# Reshaping a minibinder against a Deinococcus hydrolase

The target is a predicted zinc-dependent hydrolase from Deinococcus, possibly just one domain of it. The site combines strands, helices and loops, with hydrophobic side chains lying among polar groups. All structures and binding effects described here were computed, and none was measured.

Target sequence: MGAGRELPEDYADILGVCDRLRQAQLTNAQTRWGSCTAGGVIRLHWALARAPREVAAYVSLHEAAHLLELNHSPRYWAHVTCHMPDHARWRGWLREHGPGLGRL

Starting binder, 63 residues: SGPRELRRMIRRIRELIRRGNIKEAKKLVKILVRLYFKYSRESPKYNEFFSDVFELARELLNQ

Predicted structure:
Amino acid sequence: MGAGRELPEDYADILGVCDRLRQAQLTNAQTRWGSCTAGGVIRLHWALARAPREVAAYVSLHEAAHLLELNHSPRYWAHVTCHMPDHARWRGWLREHGPGLGRL
Amino acid sequence: SGPRELRRMIRRIRELIRRGNIKEAKKLVKILVRLYFKYSRESPKYNEFFSDVFELARELLNQ
């Protein structure tokens, strides 16, 4: 595995919560780039493979932080900001370019 | 079996890339991604393939 930190297992490891990550799935759901269930199932949209690595990393971190905090509370955002200070840039990239990434 | 099938397909796609047969590799990676959609929902035993599937998609479907 030569890729940088861009996947949910990478960020679960960074956050110290690998034991809470039960499943890693790909999806082609039309409404979300990622999700995390209370049971530890993280899903990434496959089309993130067509985005910059930082965008995939942002979604992975965003979802892995839910293994610690279910709500988008100040504690949740502290985890995201600590590990990706520029996360707003990549959230903005998805808003602007996400629809053009296509579907399988 | 599902894990053996995924390993063989991943290996096959990487061989096609190595030989320069990118057109066929792109075709197979689309099938691989769709198989992973299905298998990954069935069992966590497929988690070990997530990074390989994502990396191949990045290499072959990034335009």
């Amino acid at each position: 595995m030569g890729a940088g930190r861009e996947l949910p297992e990478d960020y679960a490891d960074i956050l110290g919560v690998c034991d809470r990550l039960r499943q890693a799935q790909l999806t082609n759901a039309q409404t979300r780039w990622g999700s995390c269930t209370a049971g530890g199932v993280i899903r990434l949209h496959w089309a993130l493979a067509r985005a910059p690595r930082e965008v995939a990393a942002y979604v992975s971190l965003h979802e892995a932080a839910h293994l610690l905090e279910l709500n988008h509370s100040p504690r949740y955002w502290a985890h995201v900001t600590c590990h990706m200070p520029d996360h707003a840039r990549w959230r903005g990239w998805l808003r602007e370019h996400g629809p053009g990434l296509g579907r399988l | 079996s599902g894990p053996r099938e995924l390993r063989r397909m991943i290996r096959r796609i990487r061989e096609l890339i190595r030989r320069g047969n990118i057109k066929e590799a792109k075709k197979l990676v689309k099938i691989l991604v769709r198989l992973y959609f299905k298998y990954s929902r069935e069992s966590p035993k497929y988690n070990e393939f997530f990074s390989d599937v994502f990396e191949l998609a990045r290499e072959l479907l990034n335009q």

The binder initially docked through its second and third helices and its C-terminal tail. Each mutant was built on, and compared with, the best design so far, the incumbent.

## 1. Lys30 to Glu and Phe50 to Ala

With Lys30 to Glu and Phe50 to Ala in place, predicted binding rose. Binder Lys30 had only grazed target Leu104, and Glu made no lasting contact. Phe50, on helix 3, had covered a patch including target Leu7, Leu26 and Leu44, whereas Ala touched only Gln25.

Binder Tyr36 moved its hydrogen bond from the backbone of target Ala24 to that of Leu26, and binder Val53 settled against that leucine, though binder Arg34 and Phe37 left target Leu104. Removing the ring perhaps let the helices reseat, but neither substitution was tested alone. Both were kept.

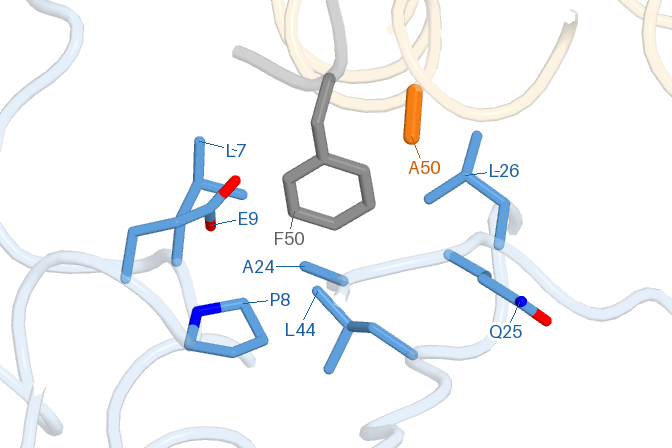
Binder Phe50 to Ala near target Leu7, Gln25, Leu26 and Leu44, with the old side chain gray, the new one orange and target residues blue. These views use one predicted model apiece and draw its polar contacts as dashes; the description keeps to bonds found in a majority of the models.

## 2. Val33 to Leu and Asn62 to Pro

For Val33 to Leu with Asn62 to Pro, computed binding was higher. On helix 2, Leu33 lay against target Trp46 as Val had, and binder Phe37 regained target Leu104. In the tail, Asn62 had scarcely reached the target, while Pro62 took over binder Leu61's backbone hydrogen bond to target Arg50. Better hydrophobic filling or a stiffer tail could be responsible. The pair became the incumbent.

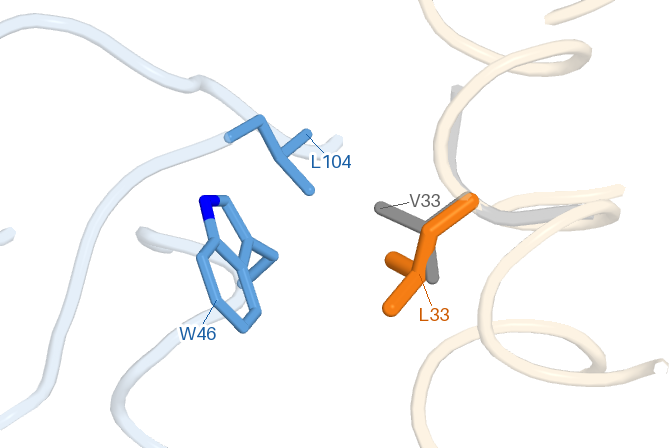
Binder Val33 to Leu beside target Trp46 and Leu104.

## 3. Phe37 to Gln and Glu55 to Arg

The mutant combining Phe37 to Gln and Glu55 to Arg was predicted to perform worse than the incumbent. The ring on helix 2 had spanned target Leu26, Thr27, Asn28, Trp46 and Leu104; Gln reached only Asn28, hydrogen bonding to its backbone. Binder residue 55 touched target Leu7 either way, so lost aromatic packing seemed the likelier cause.

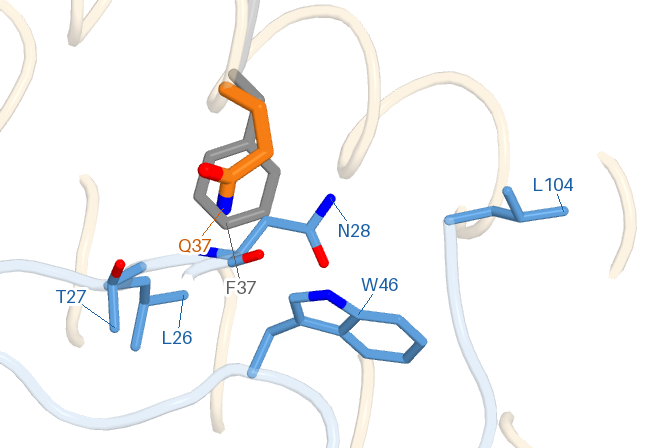
Binder Phe37 to Gln among target Leu26, Asn28, Trp46 and Leu104.

## 4. Pro3 to Glu

All told, the Pro3 to Glu mutant bound more strongly in the model. Neither residue, at the start of helix 1, made a persistent contact with the target, so the interface offered no explanation. Glutamate generally suits a helix's N-terminus and may have steadied the binder. It was carried forward.

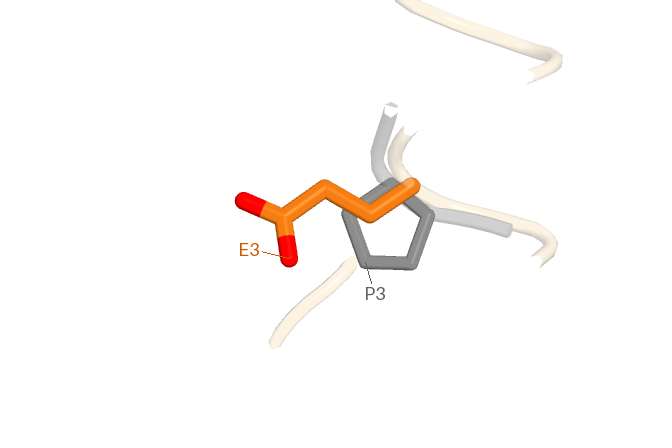
Binder Pro3 to Glu, with no target residue near enough to draw.

## 5. Leu61 to Arg

Leu61 to Arg made the binder inferior to the incumbent in predicted binding. Leu had rested on target Trp46 and Arg50, and Arg kept only the latter. Binder Pro62 and Gln63 also lost their hydrogen bonds to target Arg50 and Ala49, respectively, suggesting that the leucine helped position the whole tail.

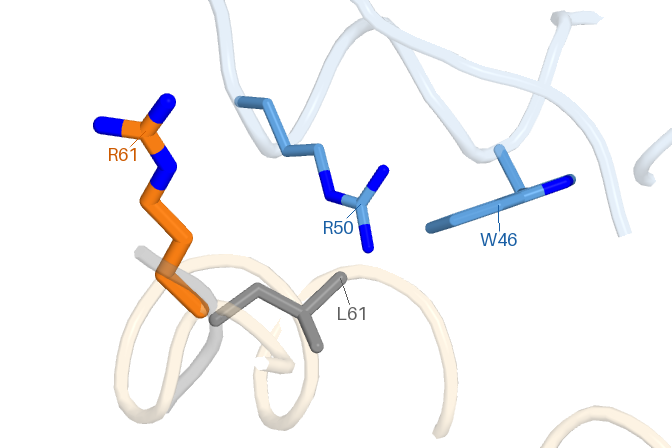
Binder Leu61 to Arg beside target Trp46 and Arg50.

## 6. Val53 to Leu and Arg58 to Gln

According to the model, Val53 to Leu with Arg58 to Gln greatly diminished binding. Binder Arg58, on helix 3, had formed a salt bridge with target Glu6 and hydrogen bonds to the backbone of Leu48, Ala49 and Ala51. The mutant docked differently, with its Gln58 by target Asn28 and Trp46 and its Leu53 away from target Leu26. Shorter, neutral Gln probably could not sustain the arginine's network, although Leu53 may have contributed.

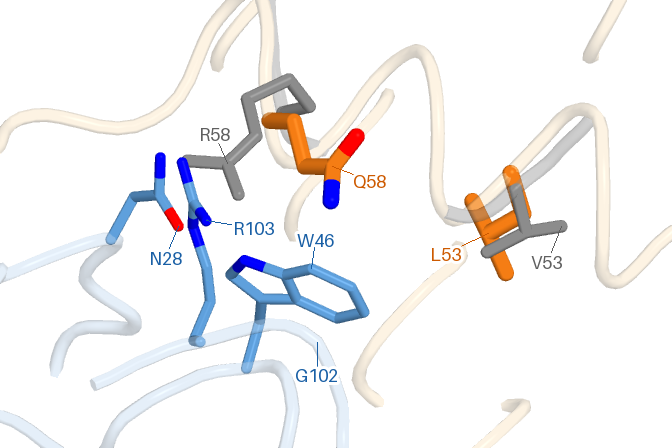
Binder Arg58 to Gln and Val53 to Leu, with the old binder laid onto the new pose and target Asn28, Trp46, Gly102 and Arg103 drawn.

## 7. Leu61 to Trp

With Leu61 to Trp in place, modelled binding fell. The indole still touched target Trp46 and Arg50, but binder Pro62 lost its backbone hydrogen bond to that arginine. Hydrophobic contact alone was apparently insufficient, and the bulk may have displaced the tail.

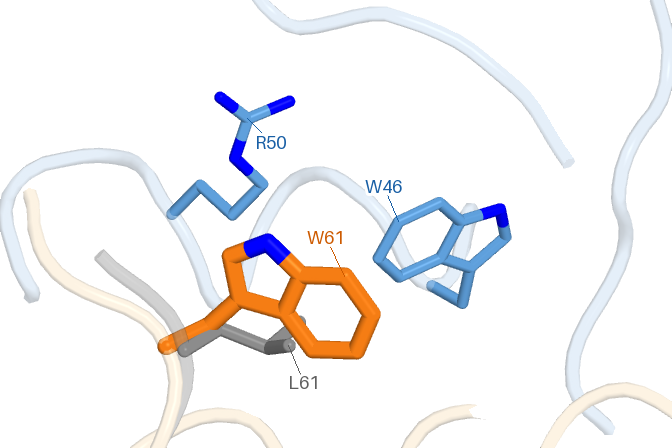
Binder Leu61 to Trp beside target Trp46 and Arg50.

## 8. Ala57 to Leu

For Ala57 to Leu, predicted binding held about steady. On helix 3, Ala had just brushed target Ala49. Leu reached target Trp46, but binder Phe54 lost its own contact there, so one hydrophobic contact seemingly replaced another. The incumbent kept Ala.

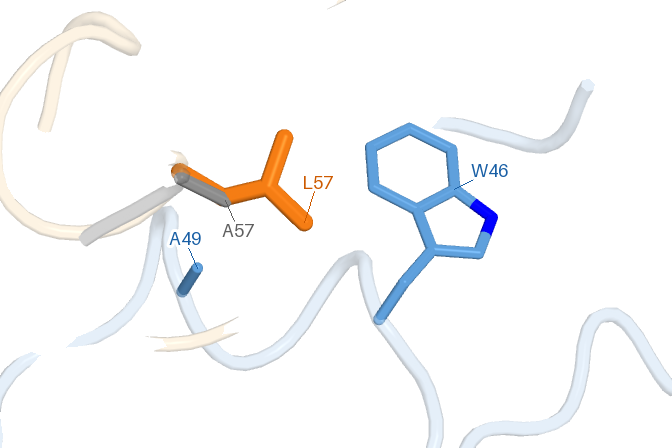
Binder Ala57 to Leu near target Trp46 and Ala49.

## 9. Phe54 to Leu and Pro62 to Asn

The mutant carrying Phe54 to Leu and Pro62 to Asn performed far worse than the incumbent in the prediction. Phe54, on helix 3, had nestled among target Glu6, Leu7, Leu26, Leu44, Trp46, Leu48 and Ala49; Leu reached only Leu26. The restored Asn62 hydrogen bonded to the backbone of target Ala49, while binder Arg58 and Gln63 stopped doing so. An underfilled pocket was a plausible cause, but could not be separated from the tail substitution.

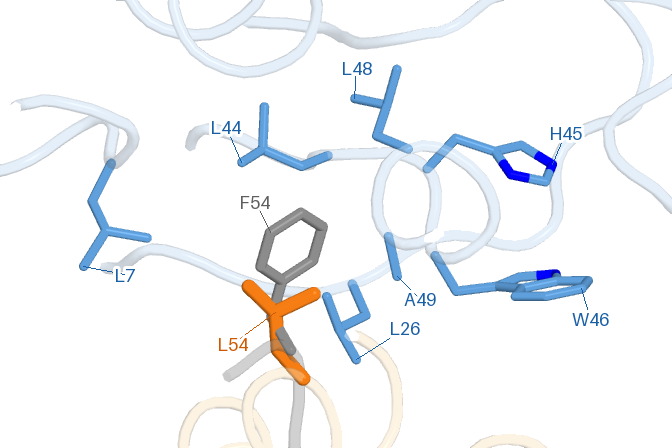
Binder Phe54 to Leu among target Leu7, Leu26, Leu44, Trp46 and Leu48.

## 10. Leu33 to His

Overall, the Leu33 to His mutant was expected to bind more weakly. In the incumbent, Leu33 now touched both target Trp46 and Leu104. His kept only Trp46, and binder Phe37 also lost target Leu104. A flat, polar ring presumably fitted this hydrophobic corner less well.

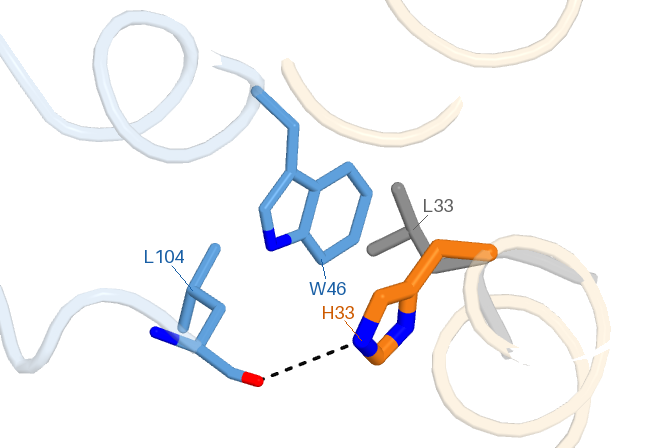
Binder Leu33 to His beside target Trp46 and Leu104.

## 11. Leu61 to Ile

In terms of predicted binding, Leu61 to Ile left the binder below the incumbent. Ile stayed on target Arg50 but missed Trp46, and binder Gln63 lost its hydrogen bond to the backbone of target Ala49. Since these side chains are isomers, shape rather than size appeared to matter.

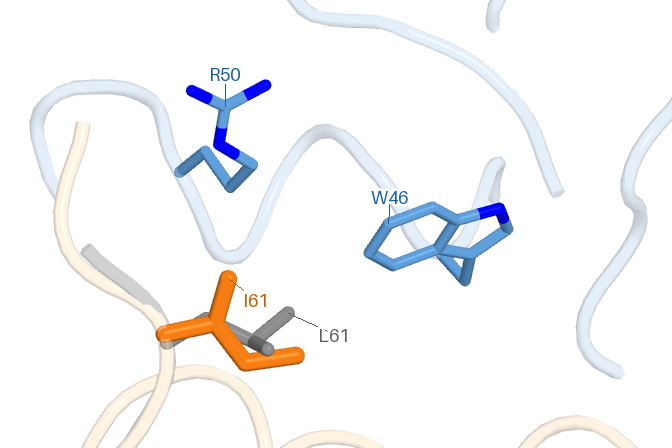
Binder Leu61 to Ile beside target Trp46 and Arg50.

## 12. Phe37 to Asn and Glu48 to Ala

The model indicated that Phe37 to Asn with Glu48 to Ala sharply diminished binding. It found no reliable docking arrangement, so the new contacts could not be read. Binder Glu48, on helix 3, had only skimmed target Gln23, which made the loss of Phe37's broad packing the stronger suspect.

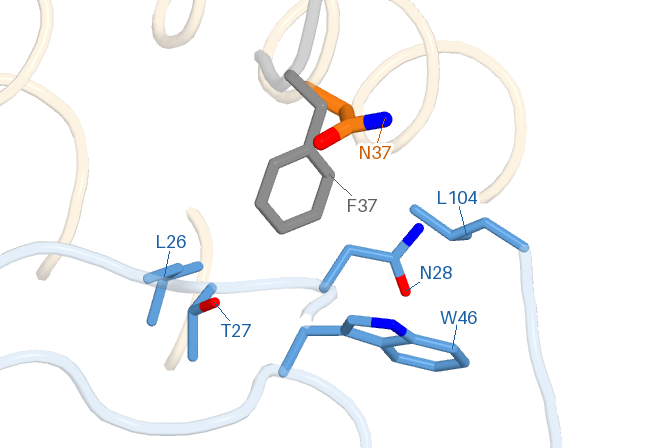
Binder Phe37 to Asn, with the mutant laid onto the earlier design's pose near target Leu26, Asn28, Trp46 and Leu104.

## 13. Arg34 to Lys

With Arg34 to Lys in place, computed binding stayed roughly level. Both side chains, on helix 2, made only glancing contact with target Leu104, though binder Phe54 slipped off target Trp46. A charge-preserving swap at the rim seemed to matter little, and it was not kept.

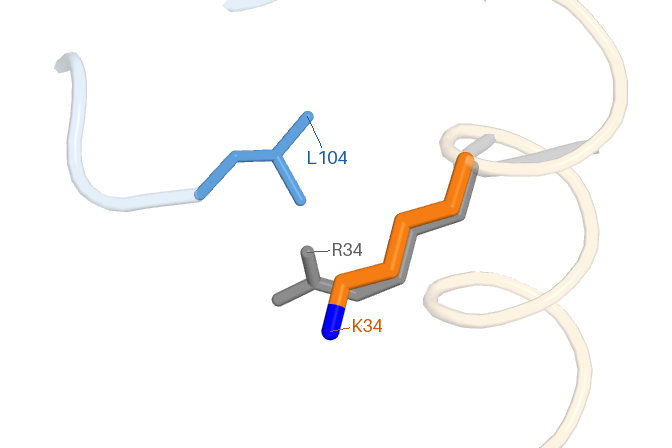
Binder Arg34 to Lys near target Leu104.

## 14. Val53 to Ile

For Val53 to Ile, modelled binding was essentially unchanged. Ile lay on target Leu26 as Val had, and binder Arg34 drew closer to target Leu104. This helix 3 position apparently accepted either beta-branched residue, and the incumbent retained Val.

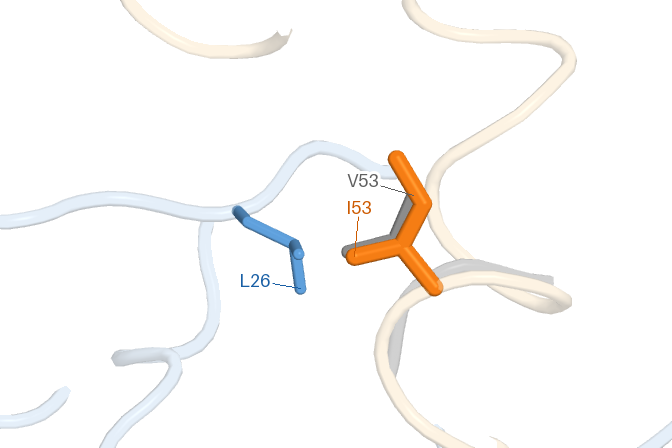
Binder Val53 to Ile against target Leu26.

## 15. Leu33 to Tyr

Against the target, the Leu33 to Tyr mutant was predicted to fare far worse than the incumbent. Tyr touched target Trp46 and added a hydrogen bond to its backbone, but gave up Leu104. Binder Phe37 lost target Leu104 too, and binder Phe54 lost target Trp46. As with His, a ring here seemed to disturb neighbouring packing, and the new bond did not compensate.

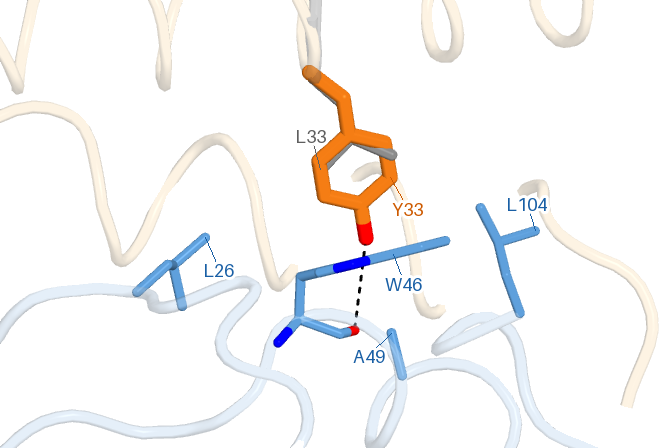
Binder Leu33 to Tyr among target Leu26, Trp46, Ala49 and Leu104.

## 16. Ala50 to Glu and Arg58 to Tyr

Taken together, Ala50 to Glu and Arg58 to Tyr gave much weaker predicted binding. No trustworthy pose emerged. Tyr could not supply binder Arg58's salt bridge to target Glu6, while Glu put a charge where binder Ala50 had sat against target Gln25. Either could have been costly.

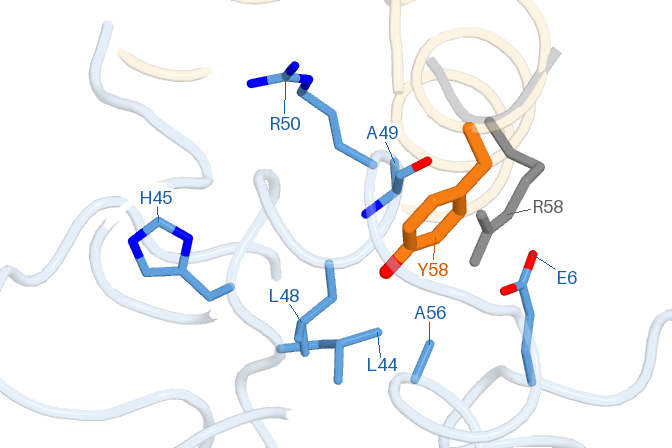
Binder Arg58 to Tyr, with the mutant laid onto the earlier design's pose near target Glu6, Leu48, Ala49 and Arg50.

## 17. Leu61 to Phe

Leu61 to Phe made the binder inferior to the incumbent in computed binding. The ring retained target Trp46 and Arg50, yet binder Pro62 and Gln63 lost their hydrogen bonds, and Gln63 also left target Arg50. Like Arg, Trp and Ile, it loosened the tail's polar contacts, which may explain why each fell short.

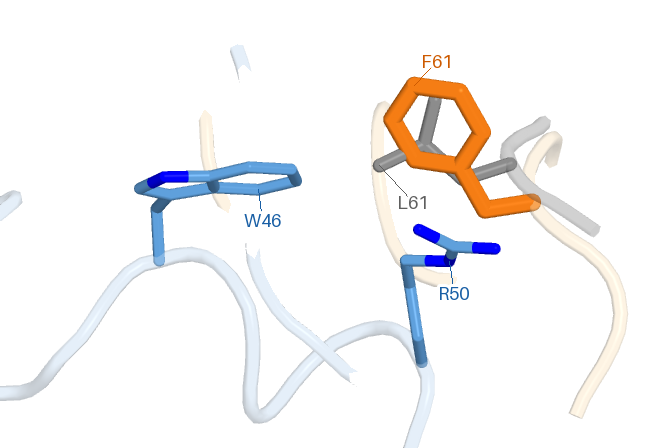
Binder Leu61 to Phe beside target Trp46 and Arg50.

## 18. Phe37 to Asp and Pro62 to Arg

Going by the model, Phe37 to Asp with Pro62 to Arg severely weakened binding. Asp made only marginal contact with target Asn28 and Trp46, and binder Tyr36 and Pro44 lost their hydrogen bonds to the target strand. Binder Arg62 gained a salt bridge to target Glu6 and bonds to the backbone of Ala49 and Ala51, albeit near the positive Arg53. These additions probably could not offset replacing a well-packed ring with a carboxylate.

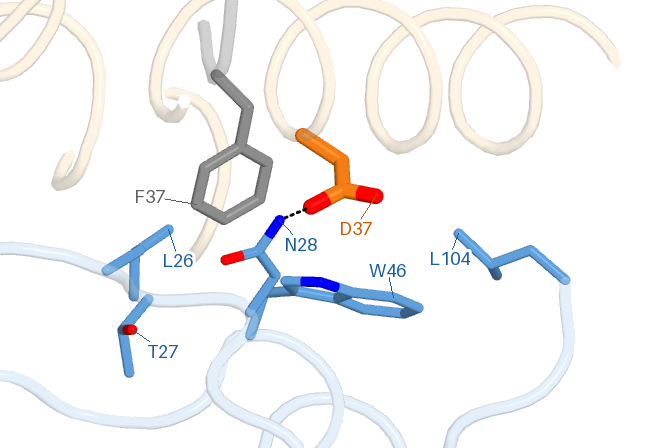
Binder Phe37 to Asp among target Leu26, Asn28, Trp46 and Leu104.

## 19. Phe54 to Arg and Gln63 to Met

With Phe54 to Arg and Gln63 to Met in place, predicted binding fell steeply. The binder adopted another pose, in which Arg54 touched only target Trp46, and Met63 lay on target Gln30, whereas Gln63 had engaged target Ala49 and Arg50. A charged side chain presumably did not suit the leucine-lined pocket, though the terminal substitution may have shared the blame.

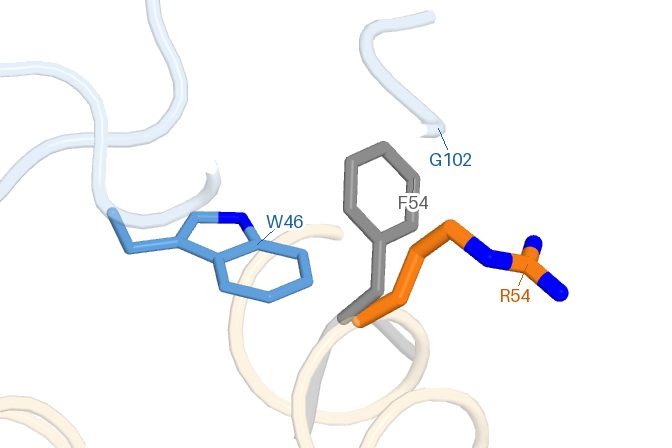
Binder Phe54 to Arg, with the old binder laid onto the new pose and target Trp46 and Gly102 drawn.

## The resulting design

The best design was mutant 4, carrying Pro3 to Glu, Lys30 to Glu, Val33 to Leu, Phe50 to Ala and Asn62 to Pro. It was predicted to bind far better than the starting binder, with a confidently modelled interface.

Final sequence: SGERELRRMIRRIRELIRRGNIKEAKKLVEILLRLYFKYSRESPKYNEFASDVFELARELLPQ

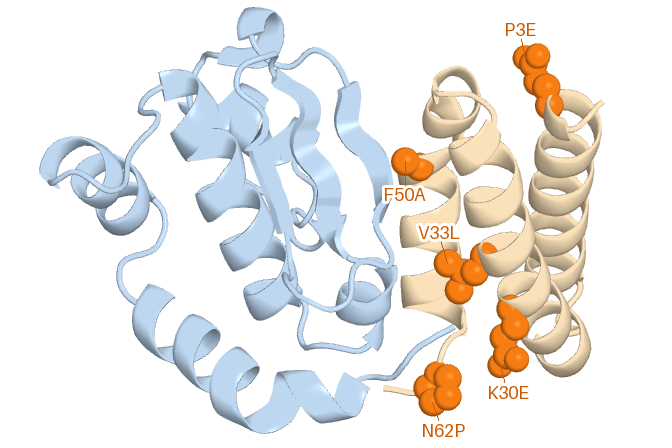
The final complex, with the target pale blue, the binder pale orange and side chains that differ from the start as orange spheres.

## What the target wants from a binder

The predictions favored two aromatic anchors: binder Phe37 across target Leu26, Trp46 and Leu104, and binder Phe54 in the pocket lined by target Leu7, Leu26, Leu44 and Leu48. Binder Arg58 added a long, positive side chain that reached target Glu6 and the backbone around Ala49. Every mutant replacing one of these lost ground, although each also carried a second substitution.

Around them, the model preferred Leu at binder positions 33 and 61, both against target Trp46, and accepted Val or Ile at binder position 53. Binder Tyr36 and Pro44 hydrogen bonded to the target strand, as Pro62 and Gln63 did to target Arg50 and Ala49. Ala50 and Pro62 each entered the binder as half of a favorable pair, while Glu3 helped from outside the interface.

The predictions argued against polar or smaller replacements for the binder's phenylalanine anchors, rings at its position 33, swapping out Arg58 or Leu61, and new hydrogen bonds gained at the expense of hydrophobic packing.